Designing a minibinder for a Parabacteroides RelE/ParE family toxin

The target is a RelE/ParE family toxin from a type II toxin-antitoxin system of Parabacteroides.

Target sequence: MAYQVKWMPNAQSQRKEILYYGLQAFGLNAARKMRESIIHMADLLERNPYMGMQEPLLSHYTYTYRSFVFHANYKLVYRVDEATYTIIVVAIWDTRREPKSLANDIDL

Starting binder: MSEEEVERYRRARRQFAATGPDSPLAEEYAEAYREEAKKVFKANFGDQDIADLSDEDLEKFSKILEKIAQ

Here is the predicted structure of the unmutated complex.
Amino acid sequence: MAYQVKWMPNAQSQRKEILYYGLQAFGLNAARKMRESIIHMADLLERNPYMGMQEPLLSHYTYTYRSFVFHANYKLVYRVDEATYTIIVVAIWDTRREPKSLANDIDL
Amino acid sequence: MSEEEVERYRRARRQFAATGPDSPLAEEYAEAYREEAKKVFKANFGDQDIADLSDEDLEKFSKILEKIAQ
Repeated sequence: MAYQVKWMPNAQSQRKEILYYGLQAFGLNAARKMRESIIHMADLLERNPYMGMQEPLLSHYTYTYRSFVFHANYKLVYRVDEATYTIIVVAIWDTRREPKSLANDIDL
Repeated sequence: MSEEEVERYRRARRQFAATGPDSPLAEEYAEAYREEAKKVFKANFGDQDIADLSDEDLEKFSKILEKIAQ
């Protein structure tokens, strides 16, 4: 059974922010490469839903959150909904930020 | 786009470009510049998500921003 990625609102916003920043600070080619990286990681997750490590910063929540570093400065944070075969992306997190802030930026 | 919208974009770009990365105002100006770019995006692509644009449309957006900045 194939899984599908769903982007929660905060993750959608974070994805947009990263692309606007890349385009404005580094230009079209940087924005293209970042978008390709995000698409590639979503595709890999669809085939390997459990490839990410359990996220220790979110261990006290009802859902099991996982994360995977896909870029030098970013990790994808997600959970798997096995009932619907859905990978629910809850954040693209800048790993240079204060780790405690991660819980504040998550939808659900 | 109105002349007012174009001038707001240009002002935000100039403020960002004039501010060094080590300035305490750098993030504030980067955010303002990004917010003006979002307005240009909406005017040309509506409620679409920049992440979902074709490669061709992303290039078109980049060219629109370059033209406004001239």

All structures here are computed, so every effect on binding is a prediction rather than a measurement.

1. In the binder, K38 in helix 2 forms a salt bridge with the target's E17 and rests against its Y20, while L65 in helix 3 grazes its L23. Does K38M/L65V leave predicted binding intact? No, it falls far below that of the parent sequence, meaning the best design so far. No reliable bound arrangement emerges. Methionine lacks lysine's charge and valine is shorter than leucine, so either change could be responsible.

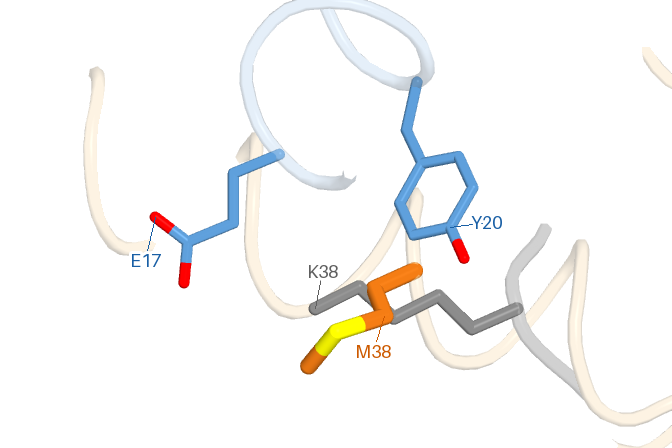
K38M near the target's E17 and Y20, with the old side chain gray, the new one orange and target residues blue. In every panel, a dashed line is a polar contact in that particular model; the text counts only contacts that most of the models share.

2. In helix 3, D55 pairs with the target's R35, and E59 pairs with its R32 while touching its L28. With D55S/E59Q, is modelled binding tightened or loosened? Loosened greatly, with no dependable placement of the binder. Removing both negative charges probably leaves these arginines poorly matched.

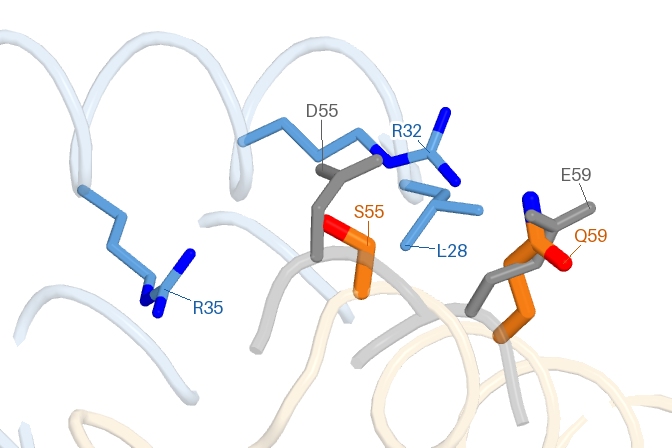
D55S/E59Q near the target's L28, R32 and R35.

3. F41 in helix 2 lies against the target's Y20, and A51 in the following loop touches its R15. Is F41L/A51F favourable for predicted binding? Yes, strongly, and this mutant becomes the parent sequence. L41 only brushes Y20, but F51 reaches the target's R15, L19, R35, I38 and I39, and its backbone hydrogen-bonds to R35. The ring likely fills a greasy hollow that alanine left empty, although the changes are not tested separately. The gain comes despite losing the K38 salt bridge.

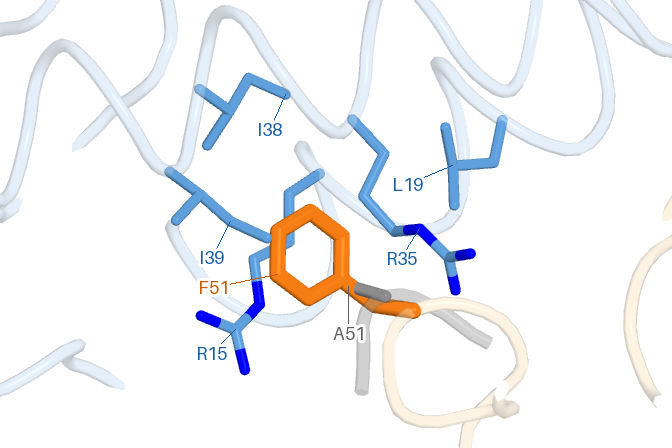
A51F among the target's R15, L19, R35, I38 and I39.

4. The loop's D49 now forms a salt bridge with the target's K16, and L58 in helix 3 sits against its L28. Does predicted binding survive D49P/L58D? No, it is severely impaired, and no trustworthy complex forms. Proline removes a charge and constrains the loop, while aspartate puts a charge where a hydrophobic contact was. Either could be costly.

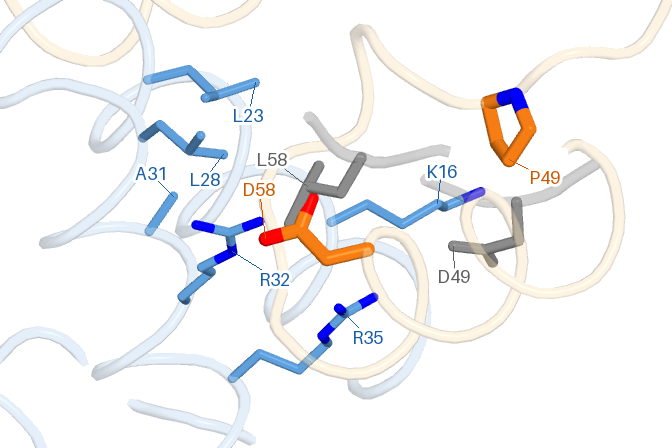
D49P/L58D laid onto the earlier design's pose, near the target's K16, L23, L28, A31, R32 and R35.

5. F51 nestles among the target's R15, L19, R35, I38 and I39, and the backbone of nearby L53 hydrogen-bonds to that R35. With F51Y/L53W, is binding expected to tighten or loosen? To loosen sharply, leaving the binder's position uncertain. The hollow may not accept a hydroxyl, or bulky tryptophan may distort the loop.

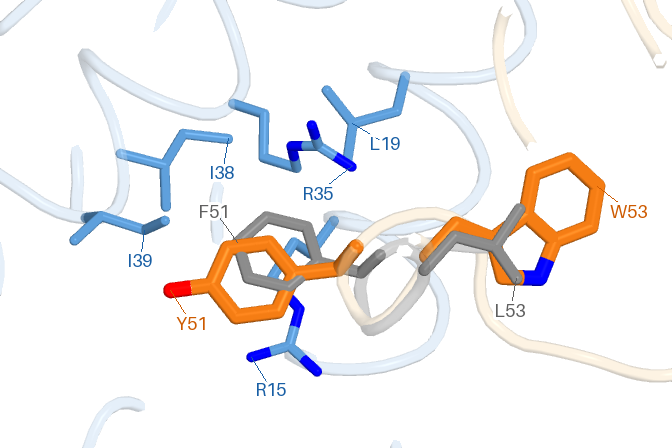
F51Y/L53W near the target's R15, L19, R35, I38 and I39.

6. D55 still pairs with the target's R35, and E59 with its R32. Is D55G/E59Q favourable in the prediction? No, highly unfavourable. The G55 backbone and Q59 both hydrogen-bond to R32, and Q59 still touches the target's L28, but the salt bridges are gone. Neutral hydrogen bonds seem a poor substitute, and glycine may also weaken the helix.

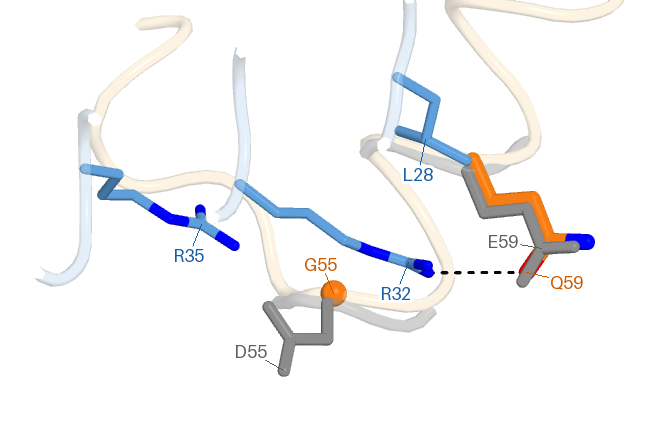
D55G/E59Q beside the target's L28, R32 and R35.

7. R34 in helix 2 lies along the target's E17 and Y20, and F61 in helix 3 covers its Y20 and L23. Does R34H/F61H preserve modelled binding? No, it does great harm, and the binder shifts. H34 hydrogen-bonds to the target's E17 and D94 and touches its R97. H61 hydrogen-bonds to Y20 but leaves L23. The new polar contacts apparently cannot repay the lost hydrophobic cover.

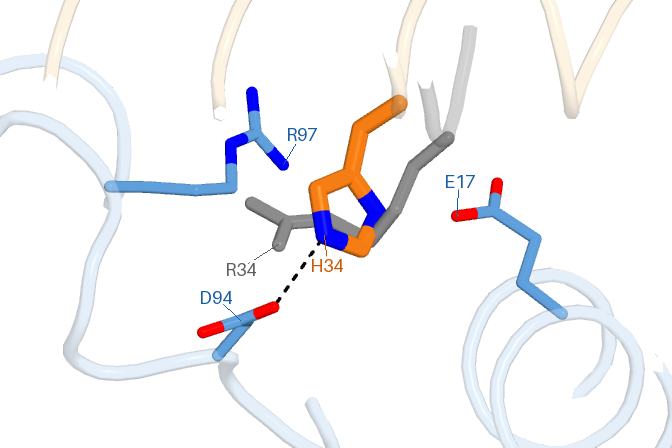
R34H near the target's E17, D94 and R97, with the old binder laid onto the new pose.

8. A17 in the binder's first helix skims the target's Q24, and L58 rests on its L28. With A17S/L58P, is predicted binding tighter or looser? Much looser, with no convincing docked structure. Proline is the likelier culprit, since it tends to break helices and also removes the leucine's contact.

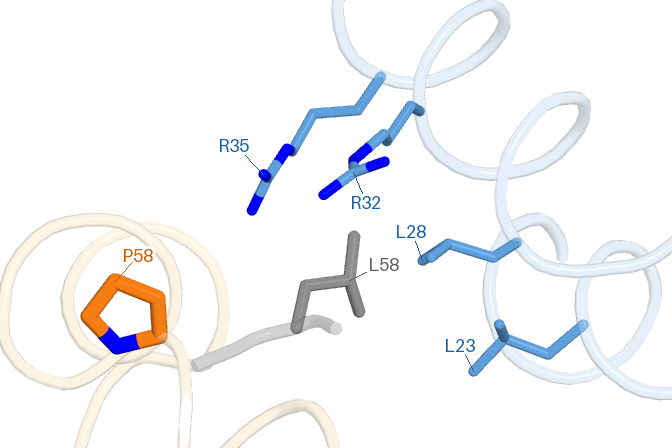
L58P laid onto the earlier design's pose, near the target's L23, L28, R32 and R35.

9. A37 in helix 2 presses against the target's Y20, while I68 in helix 3 makes no lasting target contact. Is A37G/I68L favourable for computed binding? Yes, and both changes enter the parent sequence. G37 lightly touches the target's Y20 and Q24, and L68 stays out of the interface. Elsewhere, the binder's Y33 gains hydrogen bonds to the target's Q24, and its F16 reaches the target's A25. Losing the methyl group may let helix 2 settle differently, or leucine may steady helix 3.

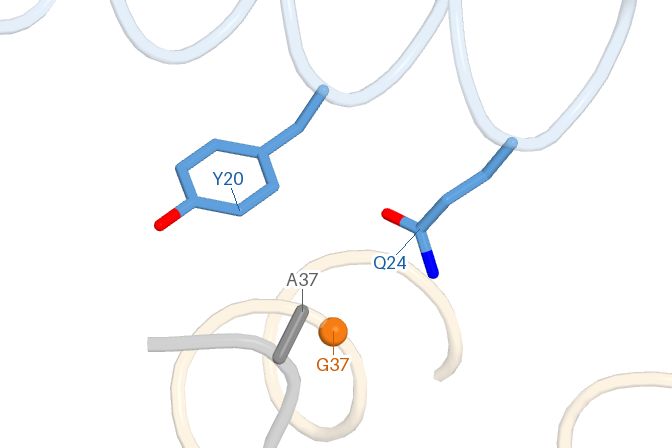
A37G beside the target's Y20 and Q24.

10. Y33 in helix 2 touches the target's Q24 and hydrogen-bonds to it through both backbone and side chain. E59 pairs with the target's R32 and touches its L28. Does Y33F/E59K leave predicted binding intact? Yes, essentially untouched, and the parent sequence stays. F33 keeps the Q24 contact and its own backbone bond. K59 lies against L28 and R32 despite sharing the arginine's charge. The E59 salt bridge thus looks dispensable, pointing to D55 in mutants 2 and 6, unless the two changes here offset each other.

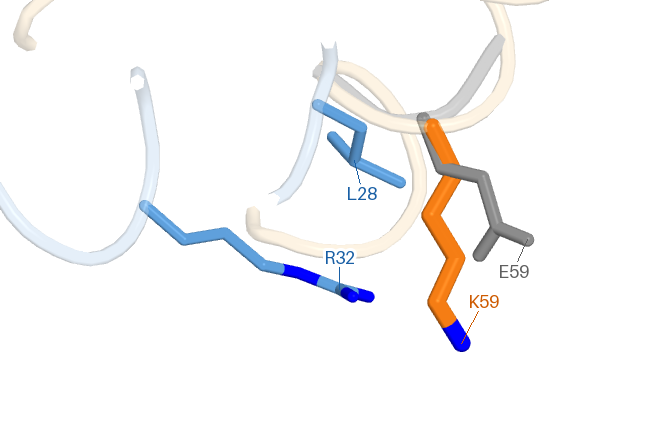
E59K beside the target's L28 and R32.

11. D55 now pairs with the target's R32, and S62 in helix 3 touches its L28. With D55E/S62E, is modelled binding tightened or loosened? Plainly loosened. E55 bridges to the target's R32 and R35 but also nears its acidic E36, while E62 meets its L23 and L28. Repulsion, or a charge beside those leucines, may outweigh the added salt bridge.

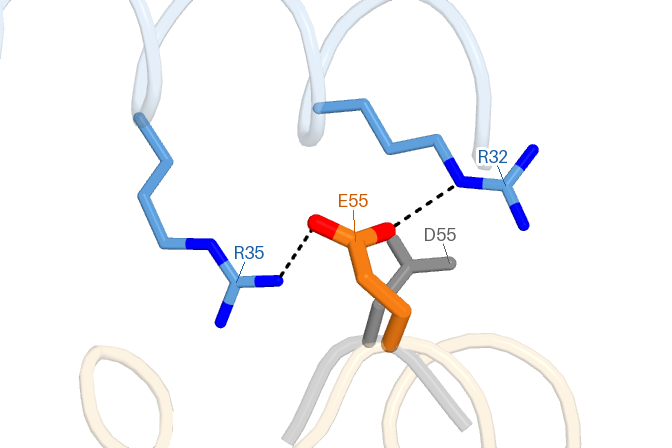
D55E beside the target's R32 and R35.

12. The loop's I50 fits against the target's K16, L19 and Y20, and F61 against its Y20 and L23. Is I50L/F61L favourable for predicted binding? No, markedly unfavourable. Both leucines keep the same partners, so their contacts do not explain the drop. The binder's R34 does leave the target's E17 and Y20, hinting that side-chain shape here influences how helix 2 sits.

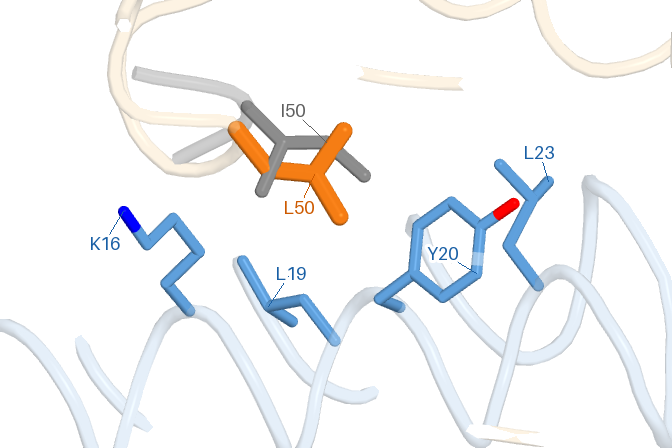
I50L among the target's K16, L19, Y20 and L23.

13. G37 lies just within reach of the target's Y20 and Q24, and F51 occupies the hollow by its L19, I38 and I39. Does G37A/F51A leave computed binding intact? No, it weakens it drastically. A37 regains its hold on Y20, but A51 loses I38 and I39 and only grazes the target's R15, L19 and R35. Since mutant 3 does well with A37, the missing ring is probably the main cause.

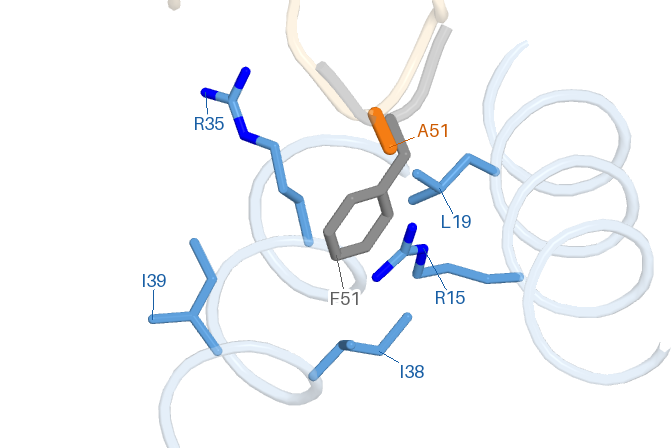
F51A among the target's R15, L19, R35, I38 and I39.

14. A30 in helix 2 has no persistent target contact, and Y33 touches and hydrogen-bonds to the target's Q24. With A30S/Y33F, is binding predicted to tighten or loosen? To tighten, making this mutant the parent sequence. S30 brushes the target's Y21, and F33 keeps its backbone bond and contact with Q24. The binder's R34 gains a salt bridge to the target's E17 and a contact with Y21. Mutant 11 shows those R34 gains too, so they cannot fully explain the improvement, and neither change is isolated.

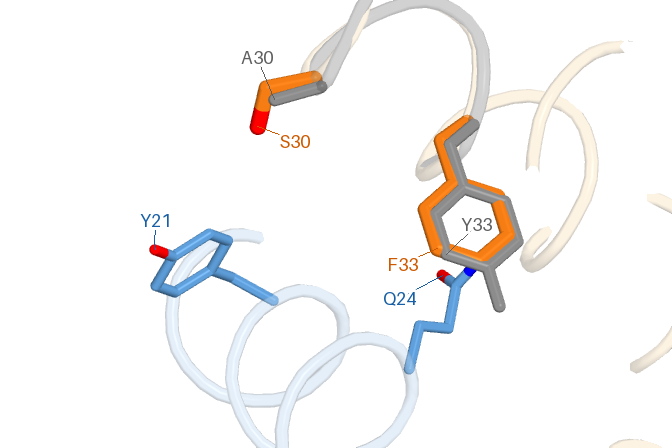
A30S/Y33F beside the target's Y21 and Q24.

15. I50 contacts the target's K16, L19 and Y20, while F61 shields its Y20 and L23. Is I50V/F61K favourable for modelled binding? No, very unfavourable. V50 gains a backbone bond to the target's R35 but loses K16, and K61 hardly reaches L23. The binder's R34 abandons E17 and Y20 for the target's D94. Shrinking one hydrophobic side chain and charging the other probably undoes the fit around Y20.

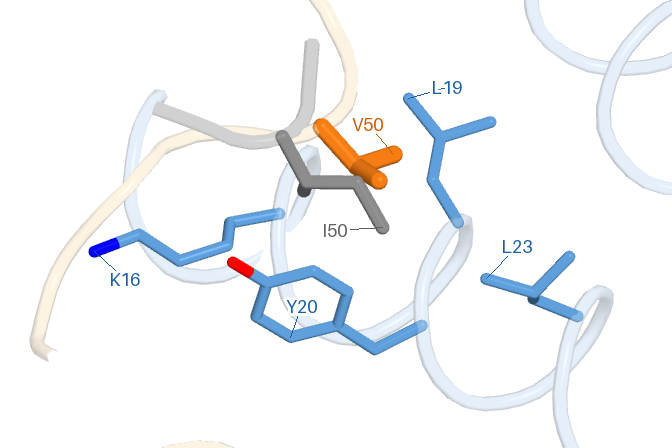
I50V among the target's K16, L19, Y20 and L23.

16. F33 sits against the target's Q24 with a backbone hydrogen bond, and L41 touches its Y20. Does F33Y/L41Q leave predicted binding intact? Yes, it is about the same, and the parent sequence is kept. Y33 restores the side-chain bond to Q24, while Q41 touches and hydrogen-bonds to Y20. Both positions seem to tolerate a polar group, though opposing effects could cancel.

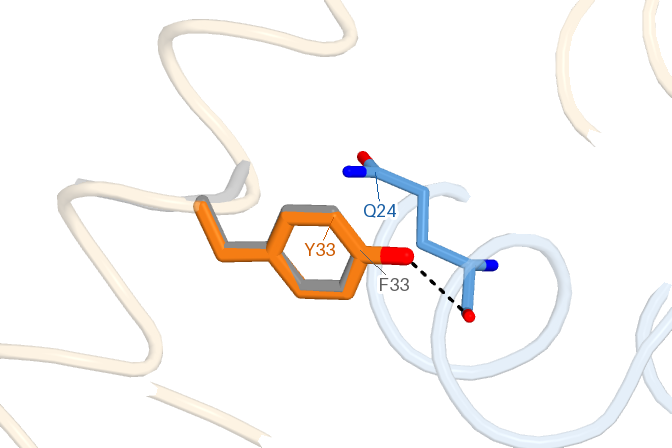
F33Y beside the target's Q24.

The best design is mutant 14, which carries A30S/Y33F/A37G/F41L/A51F/I68L. It is predicted to bind far better than the starting binder, with a confidently modelled interface.

Final binder: MSEEEVERYRRARRQFAATGPDSPLAEEYSEAFREEGKKVLKANFGDQDIFDLSDEDLEKFSKILEKLAQ

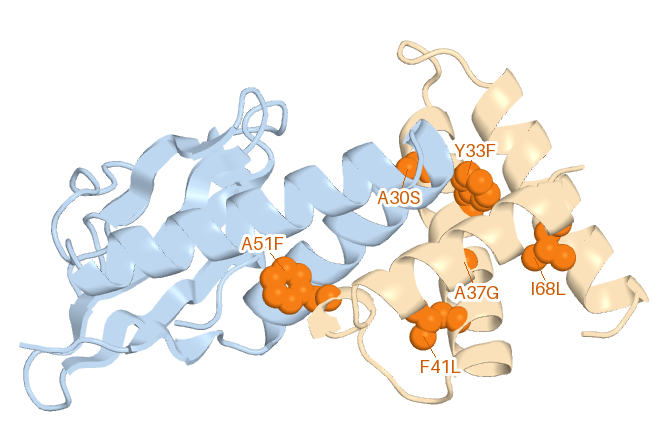
The whole final complex, with the target pale blue, the binder pale orange and side chains that differ from the start as orange spheres.

The predictions favor a binder with phenylalanine at loop position 51, filling the hollow formed by the target's R15, L19, R35, I38 and I39. They favor isoleucine at 50 and phenylalanine at 61 around the target's Y20, and leucine at 58 against its L28. The preferred charges are aspartate at 55, facing the target's R32 and R35, and basic side chains at 34 and 38, near its E17. Along helix 2, the best design has small residues at 30 and 37 and an aromatic ring at 33 against the target's Q24. Positions 41 and 59 appear more forgiving.

The predictions argue against neutralizing 55, shrinking 51, replacing the ring at 61, putting proline or a charge at 58, and adding bulk at 51 and 53 together. Extra hydrogen bonds or salt bridges do not by themselves predict better binding. Because every mutant carries two changes, each preference for a single position remains an inference.